Researcher: The surface our minibinder covers is mostly one helix and the following loop of the crossover junction endodeoxyribonuclease RusA from Alphaproteobacteria.

The target sequence is: MKTIVMPFPPSSLSGHAKGHWRAKAAETRQWRDHAWMAALEAGARKARLGDGDIVLRVRFVPPNHRSDRTNFPNRMKPIFDGIADALKVNDRRFLPKYEFAESEKPGRVEITIGALA

The starting binder is: MKPLKDMTPQELGRLVKRLKKNGSPEADRLFNDSIRELRGRLLKVSPDESSRRFKEMKAIVES

A model of the two together, with the target as the first chain:
């Protein structure tokens, strides 16, 4: 399975983000749907996952230096939900391992699925 | 076959469904390209319109 590539998730996806509830719900659905498509594009239909934990290597490539890195994982829930749906698994099986790269413009998040031994 | 960017969402959905059943490496590559095209289009519309179009496309892909 190829690496899943998504645009860098905005702070509005954080569970702590405040704002209009309807706009937040619509954005959350959009990111989940986008992640579903990105996972299929990467080959999720033919992934071989076994029965145990599914290791997700999550590499953050932020677009700038303005946000604290410790906040980035809080933005990932919609993306994980979309990936879980595409893989037809429960996201309880996900074991995310986070990496933090230097900023690049435009930013991205890279998700690689596989056993890390 | 006409370029993917010239296909309607309904045409792309039917293509994706057919390619899903083929299983050849060529069909898999075209499936992935078709999903990439659909994803790019959904980024260009409002979140509410994107959600509506996504539901239609997903139903075809999973049928």
């Amino acid at each position: 399975m190829k690496t899943i590539v998504m645009p860098f998730p905005p702070s509005s996806l954080s569970g702590h983000a405040k704002g209009h509830w309807r706009a937040k719900a619509a954005e959350t659905r959009q990111w989940r749907d986008h992640a579903w498509m990105a996972a299929l594009e990467a080959g999720a239909r033919k992934a071989r996952l076994g029965d145990g934990d599914i290791v997700l290597r999550v590499r953050f490539v932020p677009p700038n230096h303005r946000s604290d890195r410790t906040n980035f994982p809080n933005r990932m829930k919609p993306i994980f939900d979309g990936i879980a749906d595409a893989l037809k698994v429960n996201d309880r099986r996900f074991l995310p391992k986070y990496e933090f790269a230097e900023s690049e413009k435009p930013g991205r998040v890279e998700i690689t699925i596989g056993a890390l031994a | 076959m006409k370029p993917l960017k010239d296909m309607t969402p309904q045409e792309l959905g039917r293509l994706v469904k057919r390619l899903k059943k083929n299983g050849s490496p060529e069909a898999d590559r075209l499936f992935n390209d078709s999903i990439r095209e659909l994803r790019g289009r959904l980024l260009k519309v409002s979140p509410d319109e994107s959600s509506r179009r996504f539901k239609e496309m997903k139903a075809i892909v999973e049928s």

Modeller: That helix presents Q30, D33, H34, W36, M37, L40 and E41, and the loop adds the positively charged R45 and K46. The binder meets them mainly with its second and third helices. All structures and binding effects here are computed, not measured.

Researcher: Report the expected outcome of P47V+S50T+V61P relative to the start.

Modeller: In binder helix 3, P47 rests on target A26 and Q30, S50 grazes Q30, and V61 meets W36. Binding is likely impaired. No reliable pose emerges. Proline at 61 may disrupt the helix, though the mutations aren't separated.

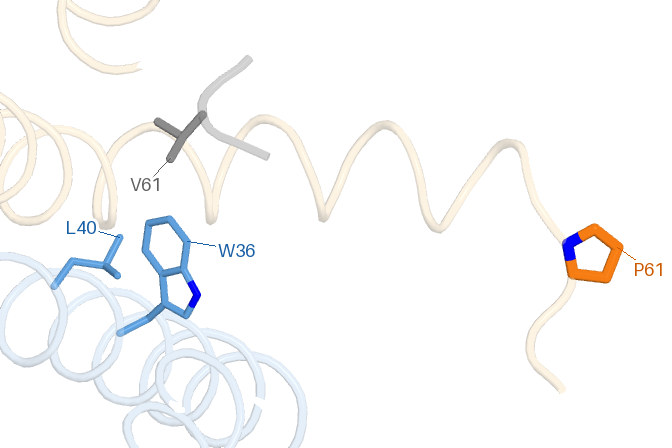
V61P overlaid on the earlier pose near target W36 and L40, with the old side chain gray, the new one orange and target residues blue. Dashes in these pictures mark polar contacts in a single prediction; only those that persist from model to model count as bonds in the text.

Researcher: Tell me what F31N does to affinity.

Modeller: F31, in binder helix 2, lies against target R45. The mutation lowers predicted affinity and leaves the binder's placement uncertain. Asparagine is probably too short to replace the ring's contact.

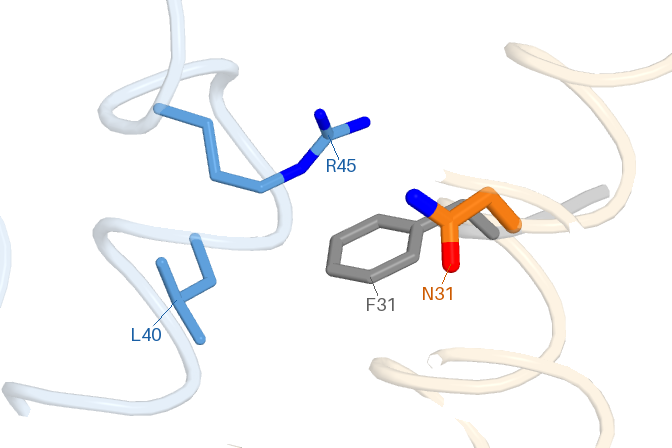
F31N overlaid on the earlier pose beside target L40 and R45.

Researcher: Is R36K+P47Q+F54R going to bind worse?

Modeller: Binder R36 forms a salt bridge with target E41, P47 touches A26 and Q30, and F54 nestles against D33, W36 and M37. Yes, it is predicted to bind worse. The new contacts are unresolved, but putting a charge into F54's largely hydrophobic site is a plausible cost.

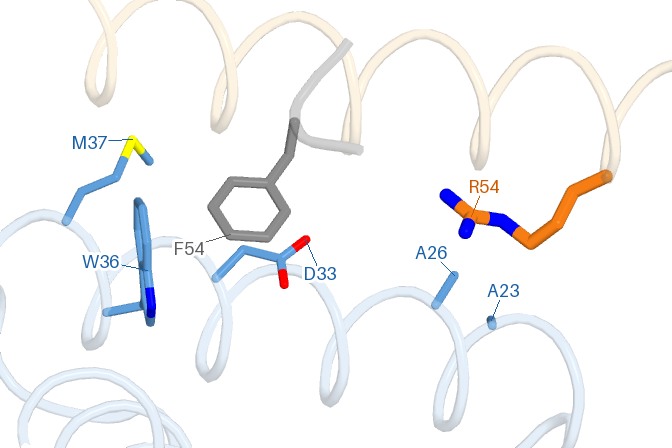
F54R overlaid on the earlier pose near target D33, W36 and M37.

Researcher: K17E+E37Y+L43A: keep or toss?

Modeller: Binder K17 and E37 have no stable target partners, while L43, in helix 2, leans on target H34. Toss; predicted binding worsens. There is no dependable pose. Alanine may leave H34 uncovered, or the other mutations may disturb the binder itself.

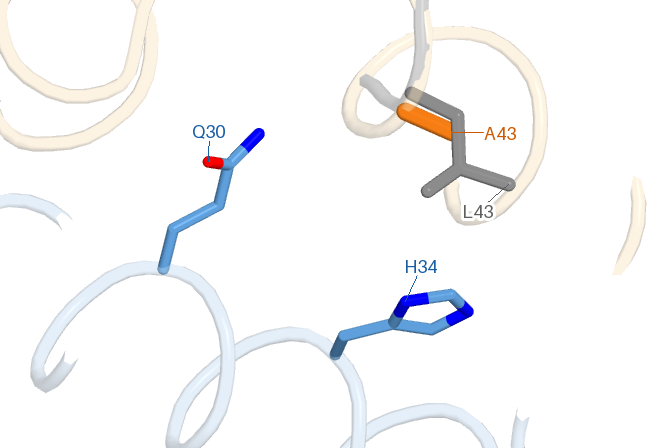
L43A with target Q30 and H34.

Researcher: How is F31R+N32K+S50Q expected to compare with the start?

Modeller: Binder F31 touches target R45, N32 touches E41, and S50 skims Q30. It is likely comparable, so we stay with the start. R31 hydrogen-bonds to the target's L40 backbone, K32 still meets E41, and Q50 settles against Q30. However, R31 sits near positive target K46, and binder D28 loses its salt bridge to R45. Gains and losses may cancel.

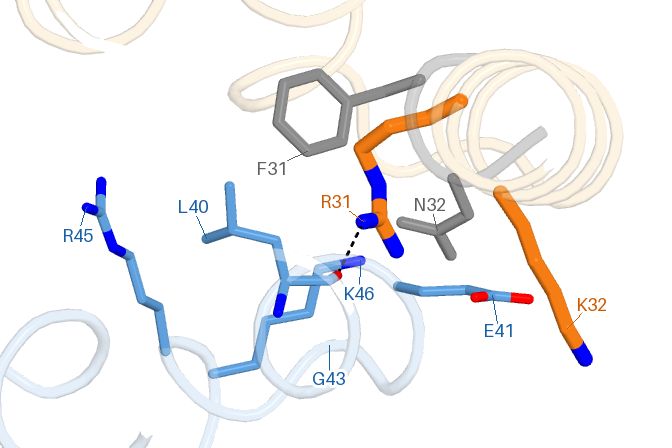
F31R+N32K with target L40, E41, R45 and K46.

Researcher: What does N32F do to affinity?

Modeller: N32, in binder helix 2, sits against target E41. Modelled affinity drops, with no clear docking position. A rigid hydrophobic ring may fit poorly beside that carboxylate.

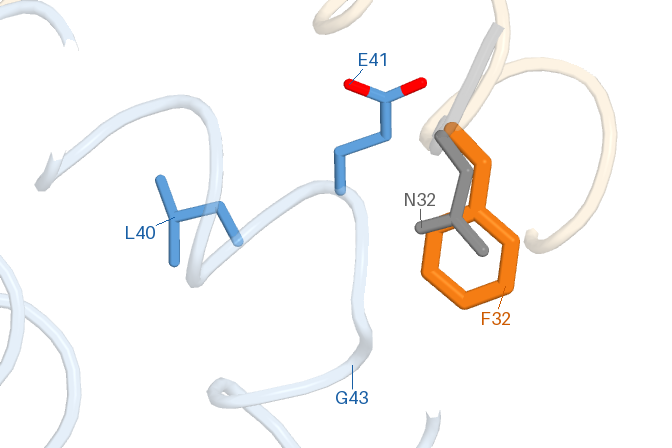
N32F with target L40, E41 and G43.

Researcher: Will G23Q+N32Y+K58V bind worse?

Modeller: The binder's loop residue G23 brushes target K46, N32 meets E41, and K58 lies on W36. Yes, worse in the prediction. Without a trustworthy pose the cause is open, though a poor aromatic fit at 32 would agree with N32F.

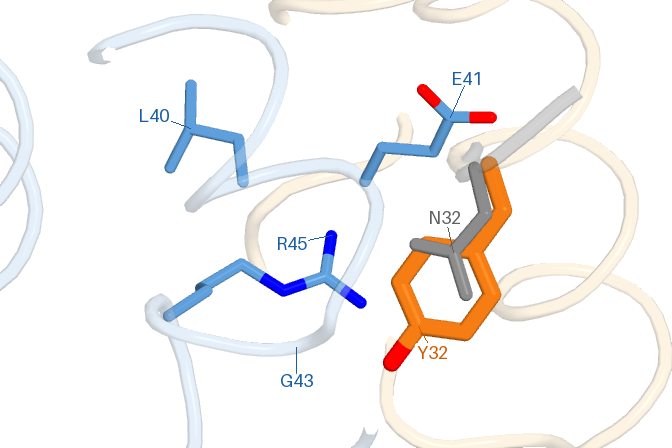
N32Y with target L40, E41, G43 and R45.

Researcher: Keep or toss D28N+R39Y+S51D?

Modeller: Binder D28 pairs with target R45 and K46. R39 pairs with E41 and lies across M37 and A38, while S51 only just reaches R29 and D33. Toss; computed binding weakens. The pose is uncertain, but removing two complementary charges and adding an acid near target D33 could all hurt.

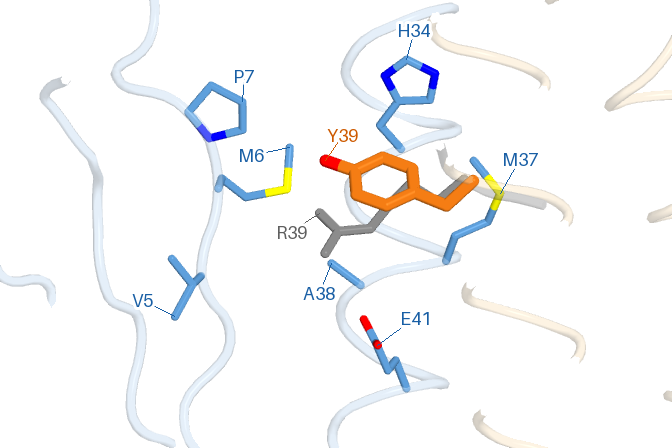
R39Y with target H34, M37, A38 and E41.

Researcher: Give me the expected outcome of F31E+I35L+R39E.

Modeller: All lie in binder helix 2. F31 contacts target R45, I35 covers M37, L40 and E41, and R39 bridges to E41. Binding is likely impaired relative to the start. No convincing arrangement appears. E39 may repel target E41, although the other mutations could contribute.

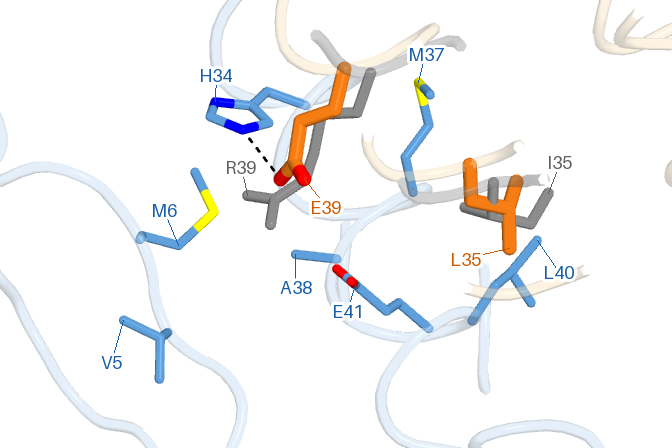
R39E+I35L with target H34, M37, L40 and E41.

Researcher: Tell me how I35M affects affinity.

Modeller: Binder I35 sits centrally, on target M37, L40 and E41. Methionine raises predicted affinity greatly, making this the best design so far. M35 touches the same residues, but hydrogen bonds involving backbone appear from binder R39 to target H34, and from L42 and V45 to Q30. Binder M57 loses contact with W36. The flexible, unbranched side chain probably lets helix 2 seat better.

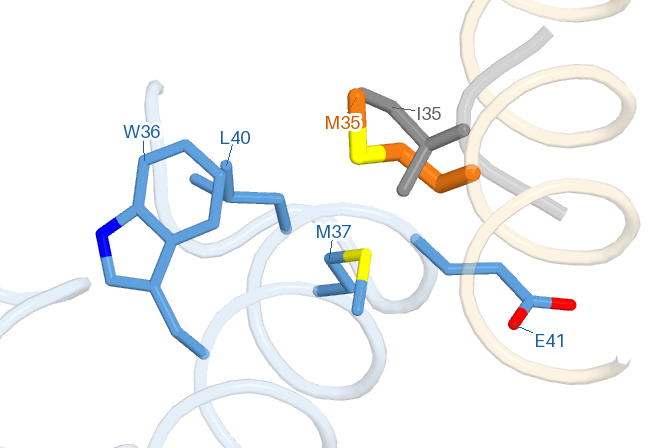
I35M with target W36, M37, L40 and E41.

Researcher: With M35 carried forward, is G23D+M57L+K58R going to bind worse?

Modeller: Binder G23 grazes target K46, while in helix 3, M57 rests on M37 and K58 on W36. No, it is predicted to bind better and becomes the best design so far. R58 retains W36 and adds a salt bridge to target D85. D23 and L57 make only glancing contact with K46 and M37, respectively. Better charge matching may help, but no single mutation can take the credit.

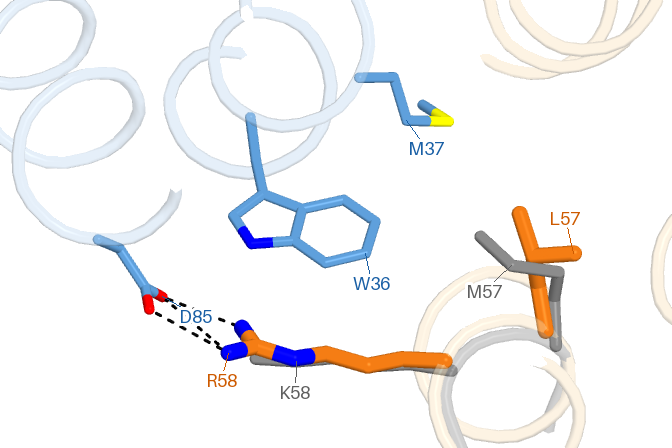
K58R+M57L with target W36, M37 and D85.

Researcher: N32Q+S50F+E62D on top of that: keep or toss?

Modeller: Here binder N32 touches target E41 and hydrogen-bonds to its backbone, S50 rests on Q30, and E62 skims W36. Keep; predicted binding improves, so all three carry forward. Q32 reaches E41 and G43, F50 spreads over Q30, D33 and H34, and D62 has no lasting contact. The broader coverage may outweigh the loss of binder D28's bridge to K46, L43's contact with P7 and P47's with A26.

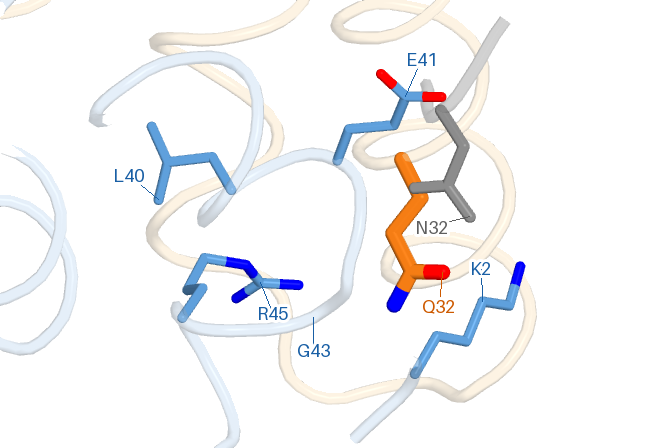
N32Q with target L40, E41 and G43.

Researcher: Report the expected outcome of R39E alone against the best design so far.

Modeller: Binder R39 hydrogen-bonds to target H34 and the V5 backbone, lies along H34, M37 and A38, and pairs with E41. Binding is likely severely impaired. E39 keeps only the H34 interactions and puts negative charge beside E41. Repulsion and lost reach probably explain the drop, even though binder D28 regains its bridge to K46.

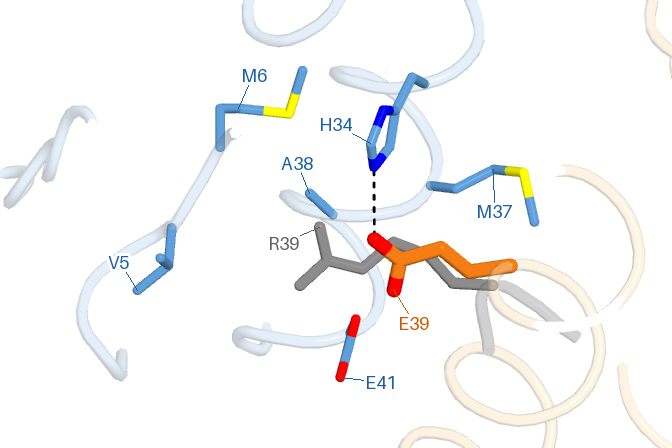
R39E with target V5, H34, M37, A38 and E41.

Researcher: What does Q32N+F50S+R58K do to affinity?

Modeller: Binder Q32 meets target E41 and G43, F50 covers Q30, D33 and H34, and R58 engages W36 and D85. Restoring the starting residues lowers predicted affinity sharply. N32 keeps only E41, S50 only Q30, and K58 only W36. Some contacts return elsewhere, but they apparently cannot make up for the reduced coverage.

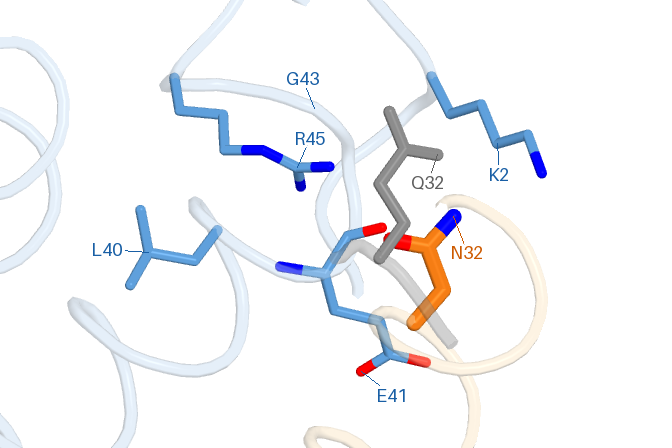
Q32N with target L40, E41 and G43.

Researcher: Is R58M going to bind worse?

Modeller: Binder R58 lies on target W36 and bridges to D85. No, it is expected to bind about equally, and R58 stays. M58 preserves the W36 contact without the salt bridge, suggesting that the bridge adds little. That also hints that positions 32 and 50 mattered more in the triple reversion.

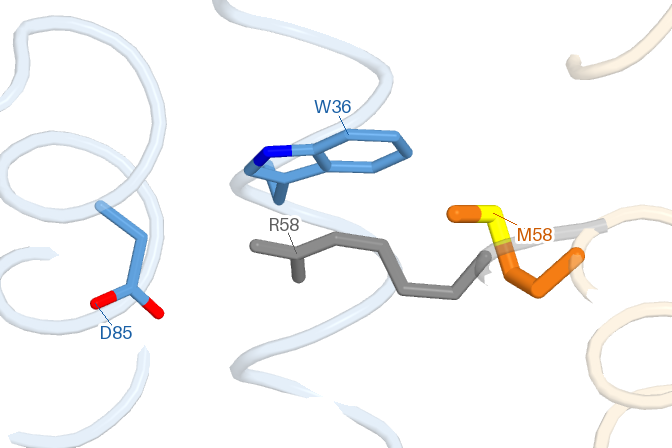
R58M with target W36 and D85.

Researcher: R36Y: keep or toss, binding-wise?

Modeller: R36, in binder helix 2, touches and forms a salt bridge with target E41, though it sits near positive K2. Toss; modelled binding worsens. Y36 still touches E41 but cannot pair with its charge. That attraction seems worth more than any relief from K2.

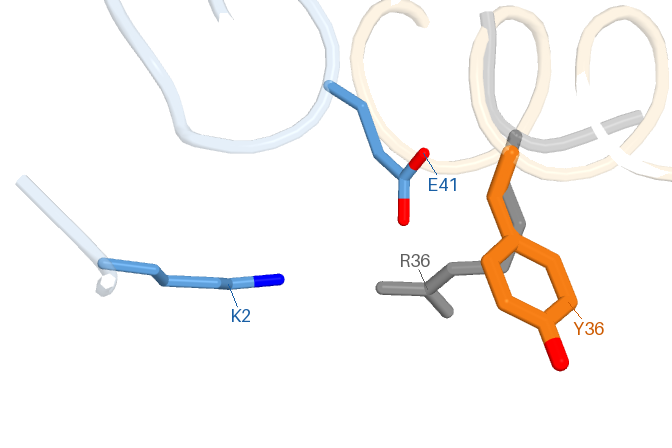
R36Y with target K2 and E41.

Researcher: Which design is best overall?

Modeller: The one carrying G23D+N32Q+I35M+S50F+M57L+K58R+E62D. It is predicted to bind far better than the start, with a confidently modelled interface in which binder D23 also pairs with target K46.

Its sequence is: MKPLKDMTPQELGRLVKRLKKNDSPEADRLFQDSMRELRGRLLKVSPDEFSRRFKELRAIVDS

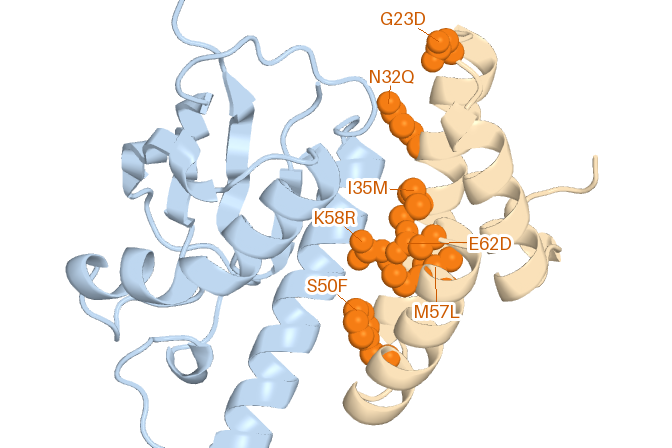
The whole final complex, with the target pale blue, the binder pale orange and side chains that differ from the start as orange spheres.

Researcher: So what does this target want from a binder?

Modeller: In binder helix 2, the predictions favor methionine at 35 over target M37 and L40, and arginines at 36 and 39 around E41. Single mutations support each of these, as they do F31 against R45.

Evidence from combined mutations favors glutamine at 32, phenylalanine at 50 across target Q30, D33 and H34, and retaining hydrophobic L43 on H34 and F54 on W36 and M37. Acids at 23 and 28 complement the target's basic loop, though their separate value is untested. At 58, a long side chain lying on W36 appears sufficient, whether arginine or methionine.

The predictions argue against an acid at 39, aromatics at 32, tyrosine at 36 and a short polar residue at 31. More tentatively, they also disfavor a charge at 54 and proline late in helix 3.